Shaping a minibinder against a Streptomyces Barstar family protein

The starting design is a 68-residue minibinder that lays one strand alongside a strand of its target, a Barstar family protein from Streptomyces, and rests a helix against the target's sheet. All structures here are computed rather than measured, as is every verdict on whether binding rises, falls or holds steady.

Target sequence: MRDSDGVFTQFYEALRLPDYFGWNWPALRDCLRDLHWIDAKHFLLTIDDADAVLSESPEEREILFRALNDAAKHWAAQPDLPGQEKASFHAVLLCPPDVEEELRRELRA

Starting design: MKKPKIIRLDLKELKEMLKNEKKLKEVFKDVSEKNFKEFDKELREIAKELEEKGYGDSKVLIVRLPPN

A model of the two together, with the target as the first chain:
């Protein structure tokens, strides 16, 4: 996932994004807040080599990480209604040990 | 082009995977022990919540997006 087209392709395939997916960041953000077409309530998304994701496009890298965080917050903020299962979304960023601390600092900024 | 790895589980299947760390570590063998522990903790919290609320039929989707 070195560029945005690679990112959109991976998410499109993994989450079976709908045919009307617009192949842009706002469209991805909206899909992560919806996910109604997936027969699951709890989503655990892991990204390998997260230190290399969009490394040559830092503005898009920030947008991606913000979209993942926004999705997690969106689902966590939903009301816990009686008789309705609350969905959840979690993103786990994976990296080699030698870059782990640098990635953690980036996510806190 | 590498493809995403997708695992879809109900509570019974998730509990079995958590008992057999071998399968889980095989999928995440490239991950640091600290990162794997965080991932394992999240899975265990999801399984606990499903069991406490009686959502044993709910599905958990685990998606691993490949490197570049």
């Amino acid at each position: 996932m070195r560029d945005s087209d690679g990112v959109f392709t991976q998410f499109y395939e993994a989450l079976r994004l709908p045919d009307y997916f617009g192949w842009n960041w706002p469209a991805l953000r909206d899909c992560l807040r919806d996910l109604h077409w997936i027969d699951a309530k709890h989503f655990l998304l892991t990204i390998d080599d997260a230190d290399a994701v969009l490394s040559e496009s830092p503005e898009e890298r920030e947008i991606l990480f913000r979209a993942l965080n926004d999705a997690a917050k969106h689902w966590a903020a939903q009301p816990d209604l009686p008789g309705q299962e609350k969905a959840s979304f979690h993103a786990v960023l994976l990296c080699p040990p030698d870059v782990e601390e640098e990635l953690r600092r980036e996510l806190r900024a | 082009m590498k493809k995403p790895k997708i695992i879809r589980l109900d509570l019974k299947e998730l509990k079995e995977m958590l008992k057999n760390e071998k399968k889980l570590k095989e999928v995440f063998k490239d991950v640091s022990e600290k990162n794997f522990k965080e991932f394992d903790k999240e899975l265990r919290e999801i399984a606990k919540e499903l069991e406490e609320k009686g959502y044993g039929d709910s599905k958990v989707l685990i998606v691993r997006l490949p490197p570049n």

The binder's second strand, from Lys59 to Leu65, makes backbone hydrogen bonds with the target between Lys41 and Asp48. Its third helix covers target His42, Leu44, Thr46, His90 and Leu94, while its N-terminal stretch lies against target Gln10, Glu13 and Ala14. Each round makes substitutions in the incumbent, the best binder so far.

What does I62E+V63M do to the pairing strand? Binder Ile62 grazes target Leu44, while Val63 bonds with the backbone of Leu44 and Thr46 and rests against Leu45. The variant ranks far worse and cannot be placed reliably on the target. A charge beside a leucine or a longer side chain at 63 might disturb the pairing.

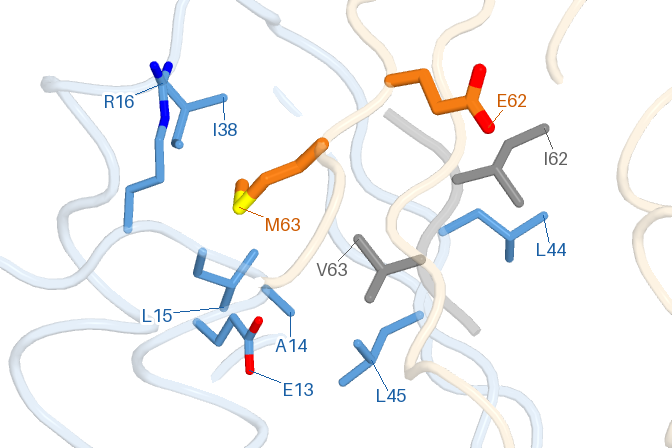
I62E+V63M is overlaid on the earlier pose near target Ala14, Leu15, Leu44 and Leu45, with old side chains gray, new ones orange and target residues blue. In every panel, a dashed line is a polar contact in that particular model; the description keeps to bonds found in a majority of the models.

How does K3Y+E38D fare? Binder Lys3 brushes target Gln10 and Glu13, and Glu38 forms a salt bridge with target Arg104. The pair is predicted to be very damaging. The shorter aspartate might reach the arginine poorly, but without a dependable model of the complex, neither substitution can be blamed.

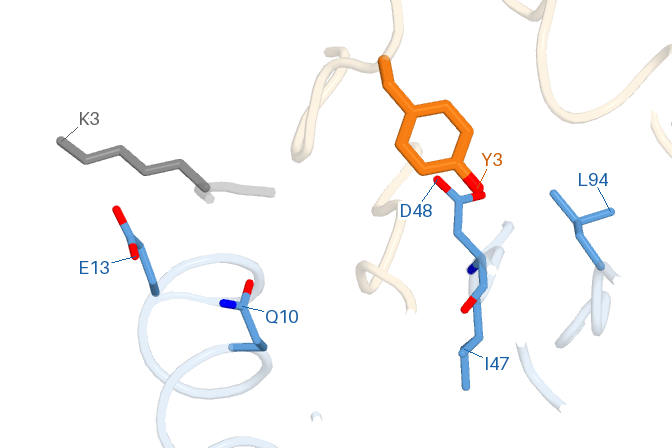
K3Y is overlaid on the earlier pose, with target Gln10 and Glu13.

What happens with Y55K, at a binder loop residue that leans on target Glu85? It is predicted to be tolerated, ranking about level, and the incumbent stays. Lys55 makes a backbone hydrogen bond to Glu85, while binder Arg8 loses its salt bridge to target Asp39. The aromatic ring appears dispensable.

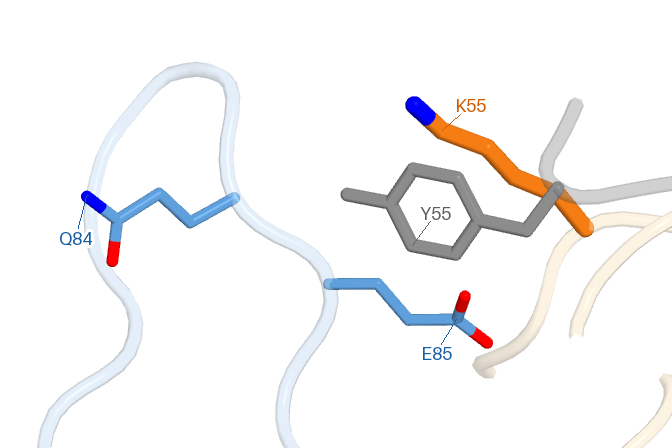
Y55K is shown beside target Gln84 and Glu85.

What follows from K3I+L65A? Binder Lys3 is peripheral, whereas Leu65 nestles among target Met1, Gln10, Phe11, Leu45 and Ile47. The variant comes out behind in the prediction, with no trustworthy placement. Alanine probably leaves this largely hydrophobic pocket underfilled, though K3I may contribute.

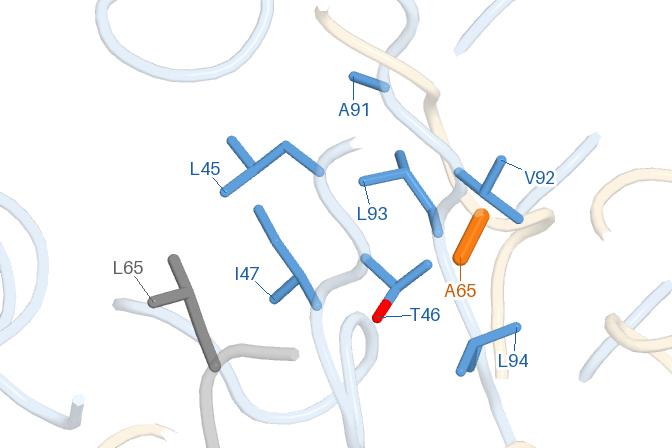
L65A is overlaid on the earlier pose near target Leu45, Thr46 and Ile47.

Where does I6P+E42G land? Binder Ile6 contacts target Ala14, and Glu42 just reaches target His90. It ranks worse, and its position on the target is uncertain. Proline removes a backbone hydrogen-bond donor from a strand and glycine tends to loosen a helix, so the binder's own fold may suffer.

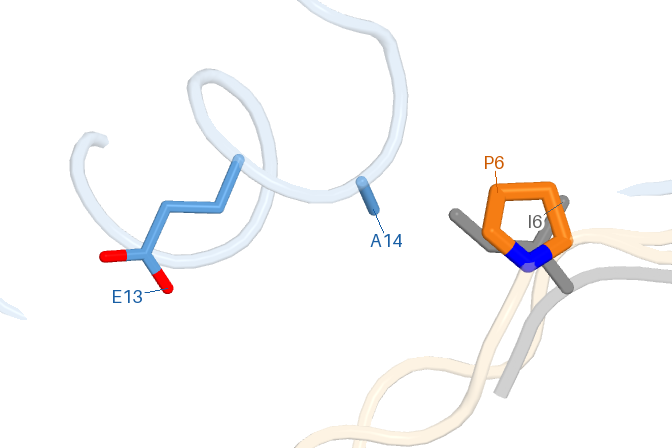
I6P appears with target Glu13 and Ala14.

What is the effect of F39L, where the binder's helix sets a ring against target Leu44 and Thr46? The modelled interaction gets stronger, and this variant becomes the incumbent. Leu39 contacts target Thr46 and Val92, while binder Glu38 loses its bridge to target Arg104. A smaller, still hydrophobic side chain probably fits more comfortably between helix and sheet.

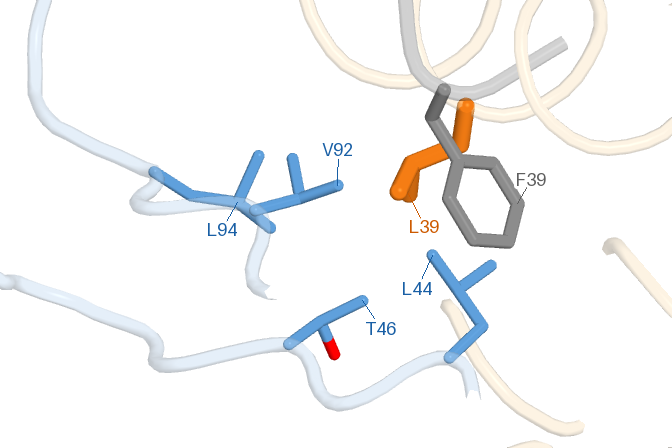
F39L is shown among target Leu44, Thr46, Val92 and Leu94.

How does E38K+P66F compare? Binder Glu38 now lies near the similarly charged target Glu100, and Pro66 rests on target Gln10. The pair comes out far ahead in the prediction and is carried forward. Lys38 meets target Val92 and hydrogen-bonds to the backbone of Leu93. Phe66 lies against target Asp48, and its backbone bonds to Gln10. Relief of repulsion, a backbone NH that proline lacks and the ring's broad surface could all help, but their shares cannot be separated.

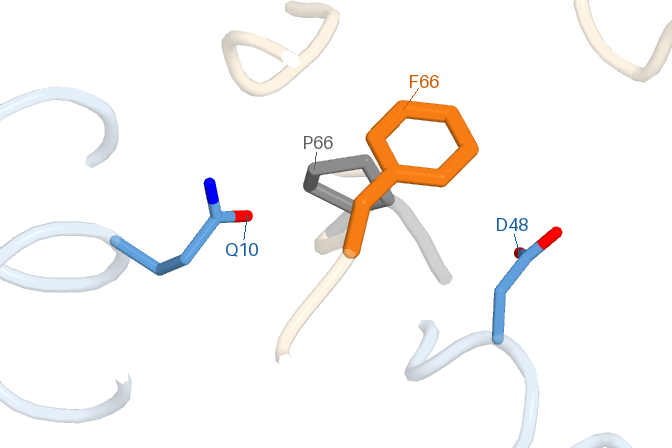
P66F is shown with target Gln10 and Asp48.

What comes of V31F+I62Q? Both binder residues make only glancing contact, Val31 with target Asp48 and Leu94, and Ile62 with target Leu44. The result ranks far worse and yields no reliable complex. Both polar replacements of Ile62 have now accompanied large setbacks, suggesting that it supports the binder's core, although neither was tested alone.

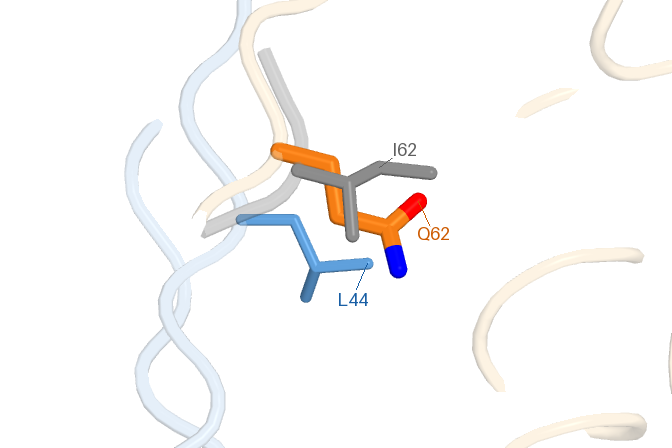
I62Q appears beside target Leu44.

What does L65N+F66I bring? Binder Leu65 occupies the pocket by target Phe11, Leu45 and Ile47, and Phe66 engages target Gln10 and Asp48. Predicted affinity decreases sharply. Asn65 keeps only its backbone pairing with target Thr46, and Ile66 hardly reaches the target. As with alanine, the likely problem is a hydrophobic pocket deprived of a matching side chain, perhaps compounded by the change at 66.

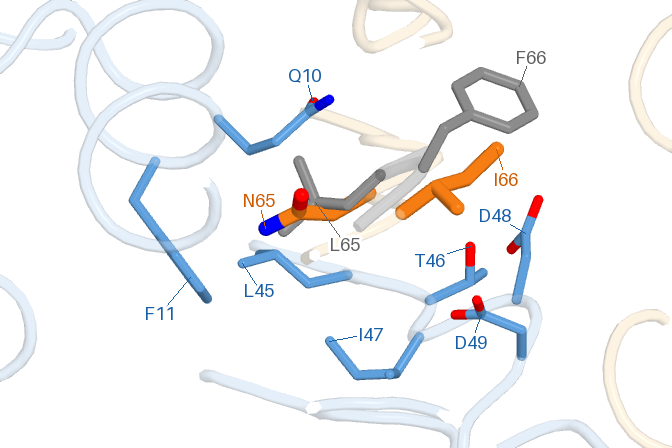
L65N+F66I is shown with target Gln10, Phe11, Leu45, Ile47 and Asp48.

How does the design respond to L50F, where the binder's helix meets target His42? The modelled interaction gets much weaker. Phe50 still touches His42, but binder Phe28 and Leu39 lose contact with target Thr46, and Lys38 with target Val92. The bulkier ring may shift the helix, with consequences at its other end.

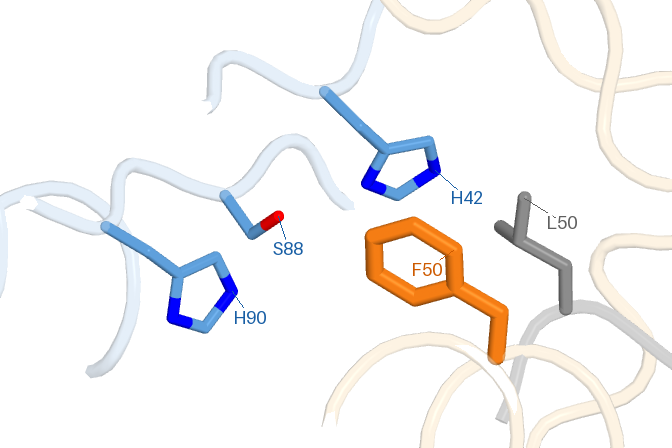
L50F appears with target His42, Ser88 and His90.

What about E42I+L61N? Binder Glu42 hydrogen-bonds to target His90 and touches Val92, while Leu61, in the paired strand, contacts target Phe43. The combination is predicted to be advantageous and becomes the incumbent. Ile42 sits against target Leu44 and His90, and Asn61 adds target Ala40 while preserving the pairing and the Phe43 contact. Isoleucine plausibly extends the helix's hydrophobic face, and asparagine may suit the edge of the target loop. Either could account for the gain.

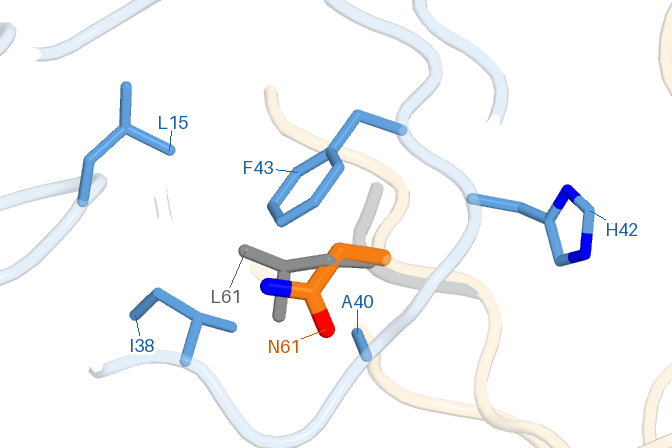
L61N is shown near target Ile38, Ala40, His42 and Phe43.

Where does N61L+F66H stand? Binder Asn61 touches target Ala40 and Phe43, and Phe66 covers target Asp48. The variant falls behind in the prediction. Leu61 gives up Ala40, and His66 exchanges the ring's close contact with Asp48 for a hydrogen bond. Either loss may matter, and the added bond evidently does not compensate.

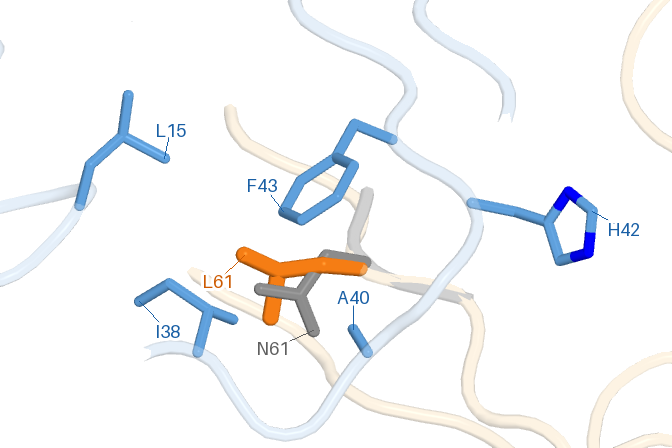
N61L is shown near target Ala40, His42 and Phe43.

What results from K3I+F66K? Binder Lys3 skims target Gln10 and Glu13, while Phe66 faces the acidic target Asp48. Predicted affinity decreases. Ile3 makes no lasting contact, and Lys66 keeps the bond to Gln10 while gaining a salt bridge with Asp48. These contacts do not readily explain the decline.

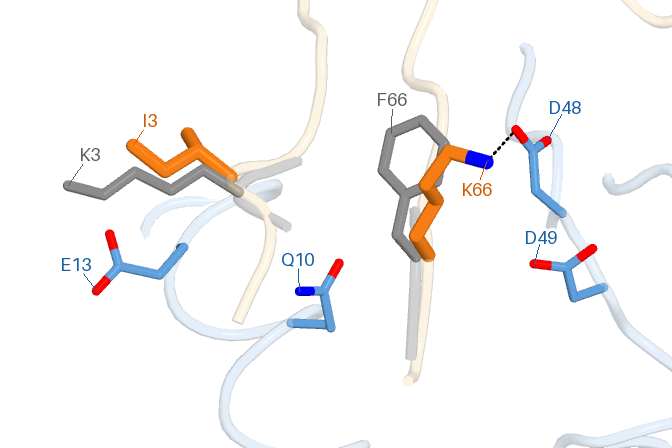
K3I+F66K appears with target Gln10, Glu13, Asp48 and Asp49.

How does R8I+F66E turn out? Binder Arg8 holds target Asp39 through a salt bridge and a hydrogen bond to its backbone, and Phe66 adjoins target Asp48. The pair is predicted to be severely damaging. Ile8 scarcely reaches Asp39, and Glu66 brings negative charge close to Asp48. Losing an attraction while adding a repulsion is the likely cause.

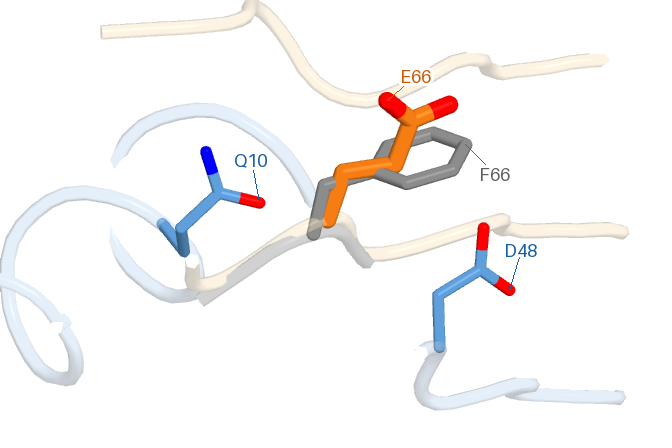
F66E is shown beside target Gln10 and Asp48.

How does P4Y+N61M perform? Binder Pro4 lies against target Gln10, Glu13 and Ala14, and Asn61 meets target Ala40 and Phe43. The modelled interaction gets weaker. Tyr4 keeps Glu13 and Ala14 but lets go of Gln10, as do binder Lys2 and Leu65, while Met61 trades target Ala40 for Ile38. Both hydrophobic replacements of Asn61 lose Ala40, which suggests that this contact is useful, although the looser hold on Gln10 could also explain the result.

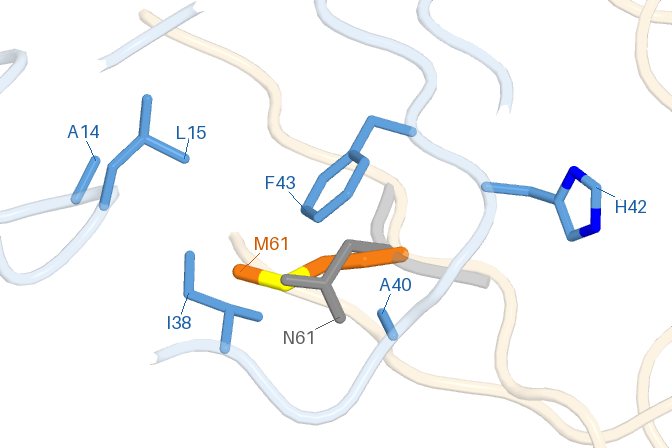
N61M is shown near target Ile38, Ala40, His42 and Phe43.

What changes with L43V+F66T? Binder Leu43 rests on target Leu44, and Phe66 on target Asp48. This variant ranks far worse. Val43 retains only a faint contact, Thr66 keeps the Gln10 bond but leaves Asp48, and binder Arg8 loses its bonds to target Asp39. The smaller side chains may be too short to keep the surfaces snug.

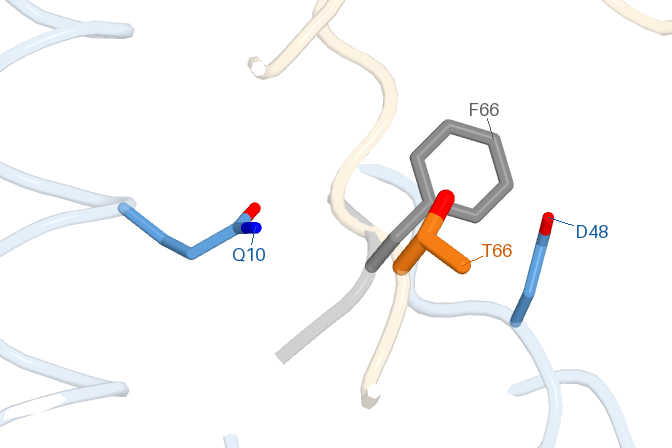
F66T is shown with target Gln10 and Asp48.

What does N35D+F66D yield? Binder Asn35, in the third helix, touches target Leu94 and hydrogen-bonds to Glu100, while Phe66 sits against target Asp48. Predicted affinity decreases steeply. Asp35 stays on Leu94 but loses the Glu100 bond, and Asp66 keeps its backbone bond to target Gln10 while placing a like charge beside Asp48. Both substitutions put acids near acidic parts of the target, so repulsion is a plausible cause at either site.

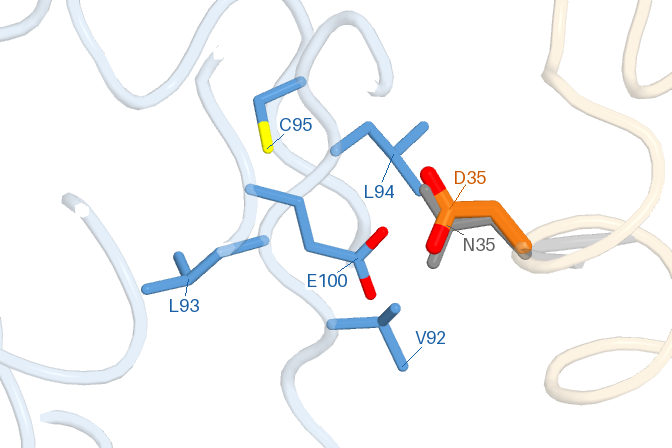
N35D appears with target Val92, Leu94 and Glu100.

The best design overall is the incumbent reached with E42I+L61N. It carries E38K+F39L+E42I+L61N+P66F, ranks far better than the starting design and has a confidently predicted interface.

Final design: MKKPKIIRLDLKELKEMLKNEKKLKEVFKDVSEKNFKKLDKILREIAKELEEKGYGDSKVNIVRLFPN

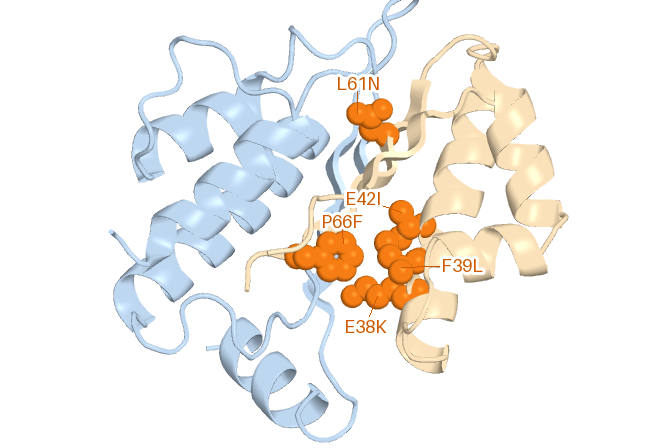
The whole final complex is shown with the target in pale blue, the binder in pale orange and the side chains that differ from the start as orange spheres.

Against this target, the predictions favor a binder strand, at positions 59 to 65, that pairs with the target backbone from Lys41 to Asp48. Leucine at 65 suits the pocket by target Phe11, Leu45 and Ile47, and asparagine at 61 reaches both target Ala40 and Phe43. Just past the strand, the best variants have phenylalanine at 66, against target Asp48. These preferences all come from paired substitutions, so each remains an inference.

On the binder's helix, the predictions favor medium-sized aliphatic side chains, with Leu39, Ile42, Leu43, Ile46 and Leu50 covering target His42, Leu44, Thr46, His90 and Val92. The clearest evidence is at 39 and 50, where single substitutions place leucine ahead of phenylalanine. Around this patch, the target's acidic residues appear to prefer basic or neutral polar neighbours: binder Arg8 by target Asp39, and binder Asn35 and Lys38 near target Glu100.

The predictions argue against acidic residues at binder positions 35, 38 and 66, polar ones at 62 and 65, shortened side chains at 43 and 65, bulky rings at 39 and 50, and proline or glycine where they could unsettle a strand or helix.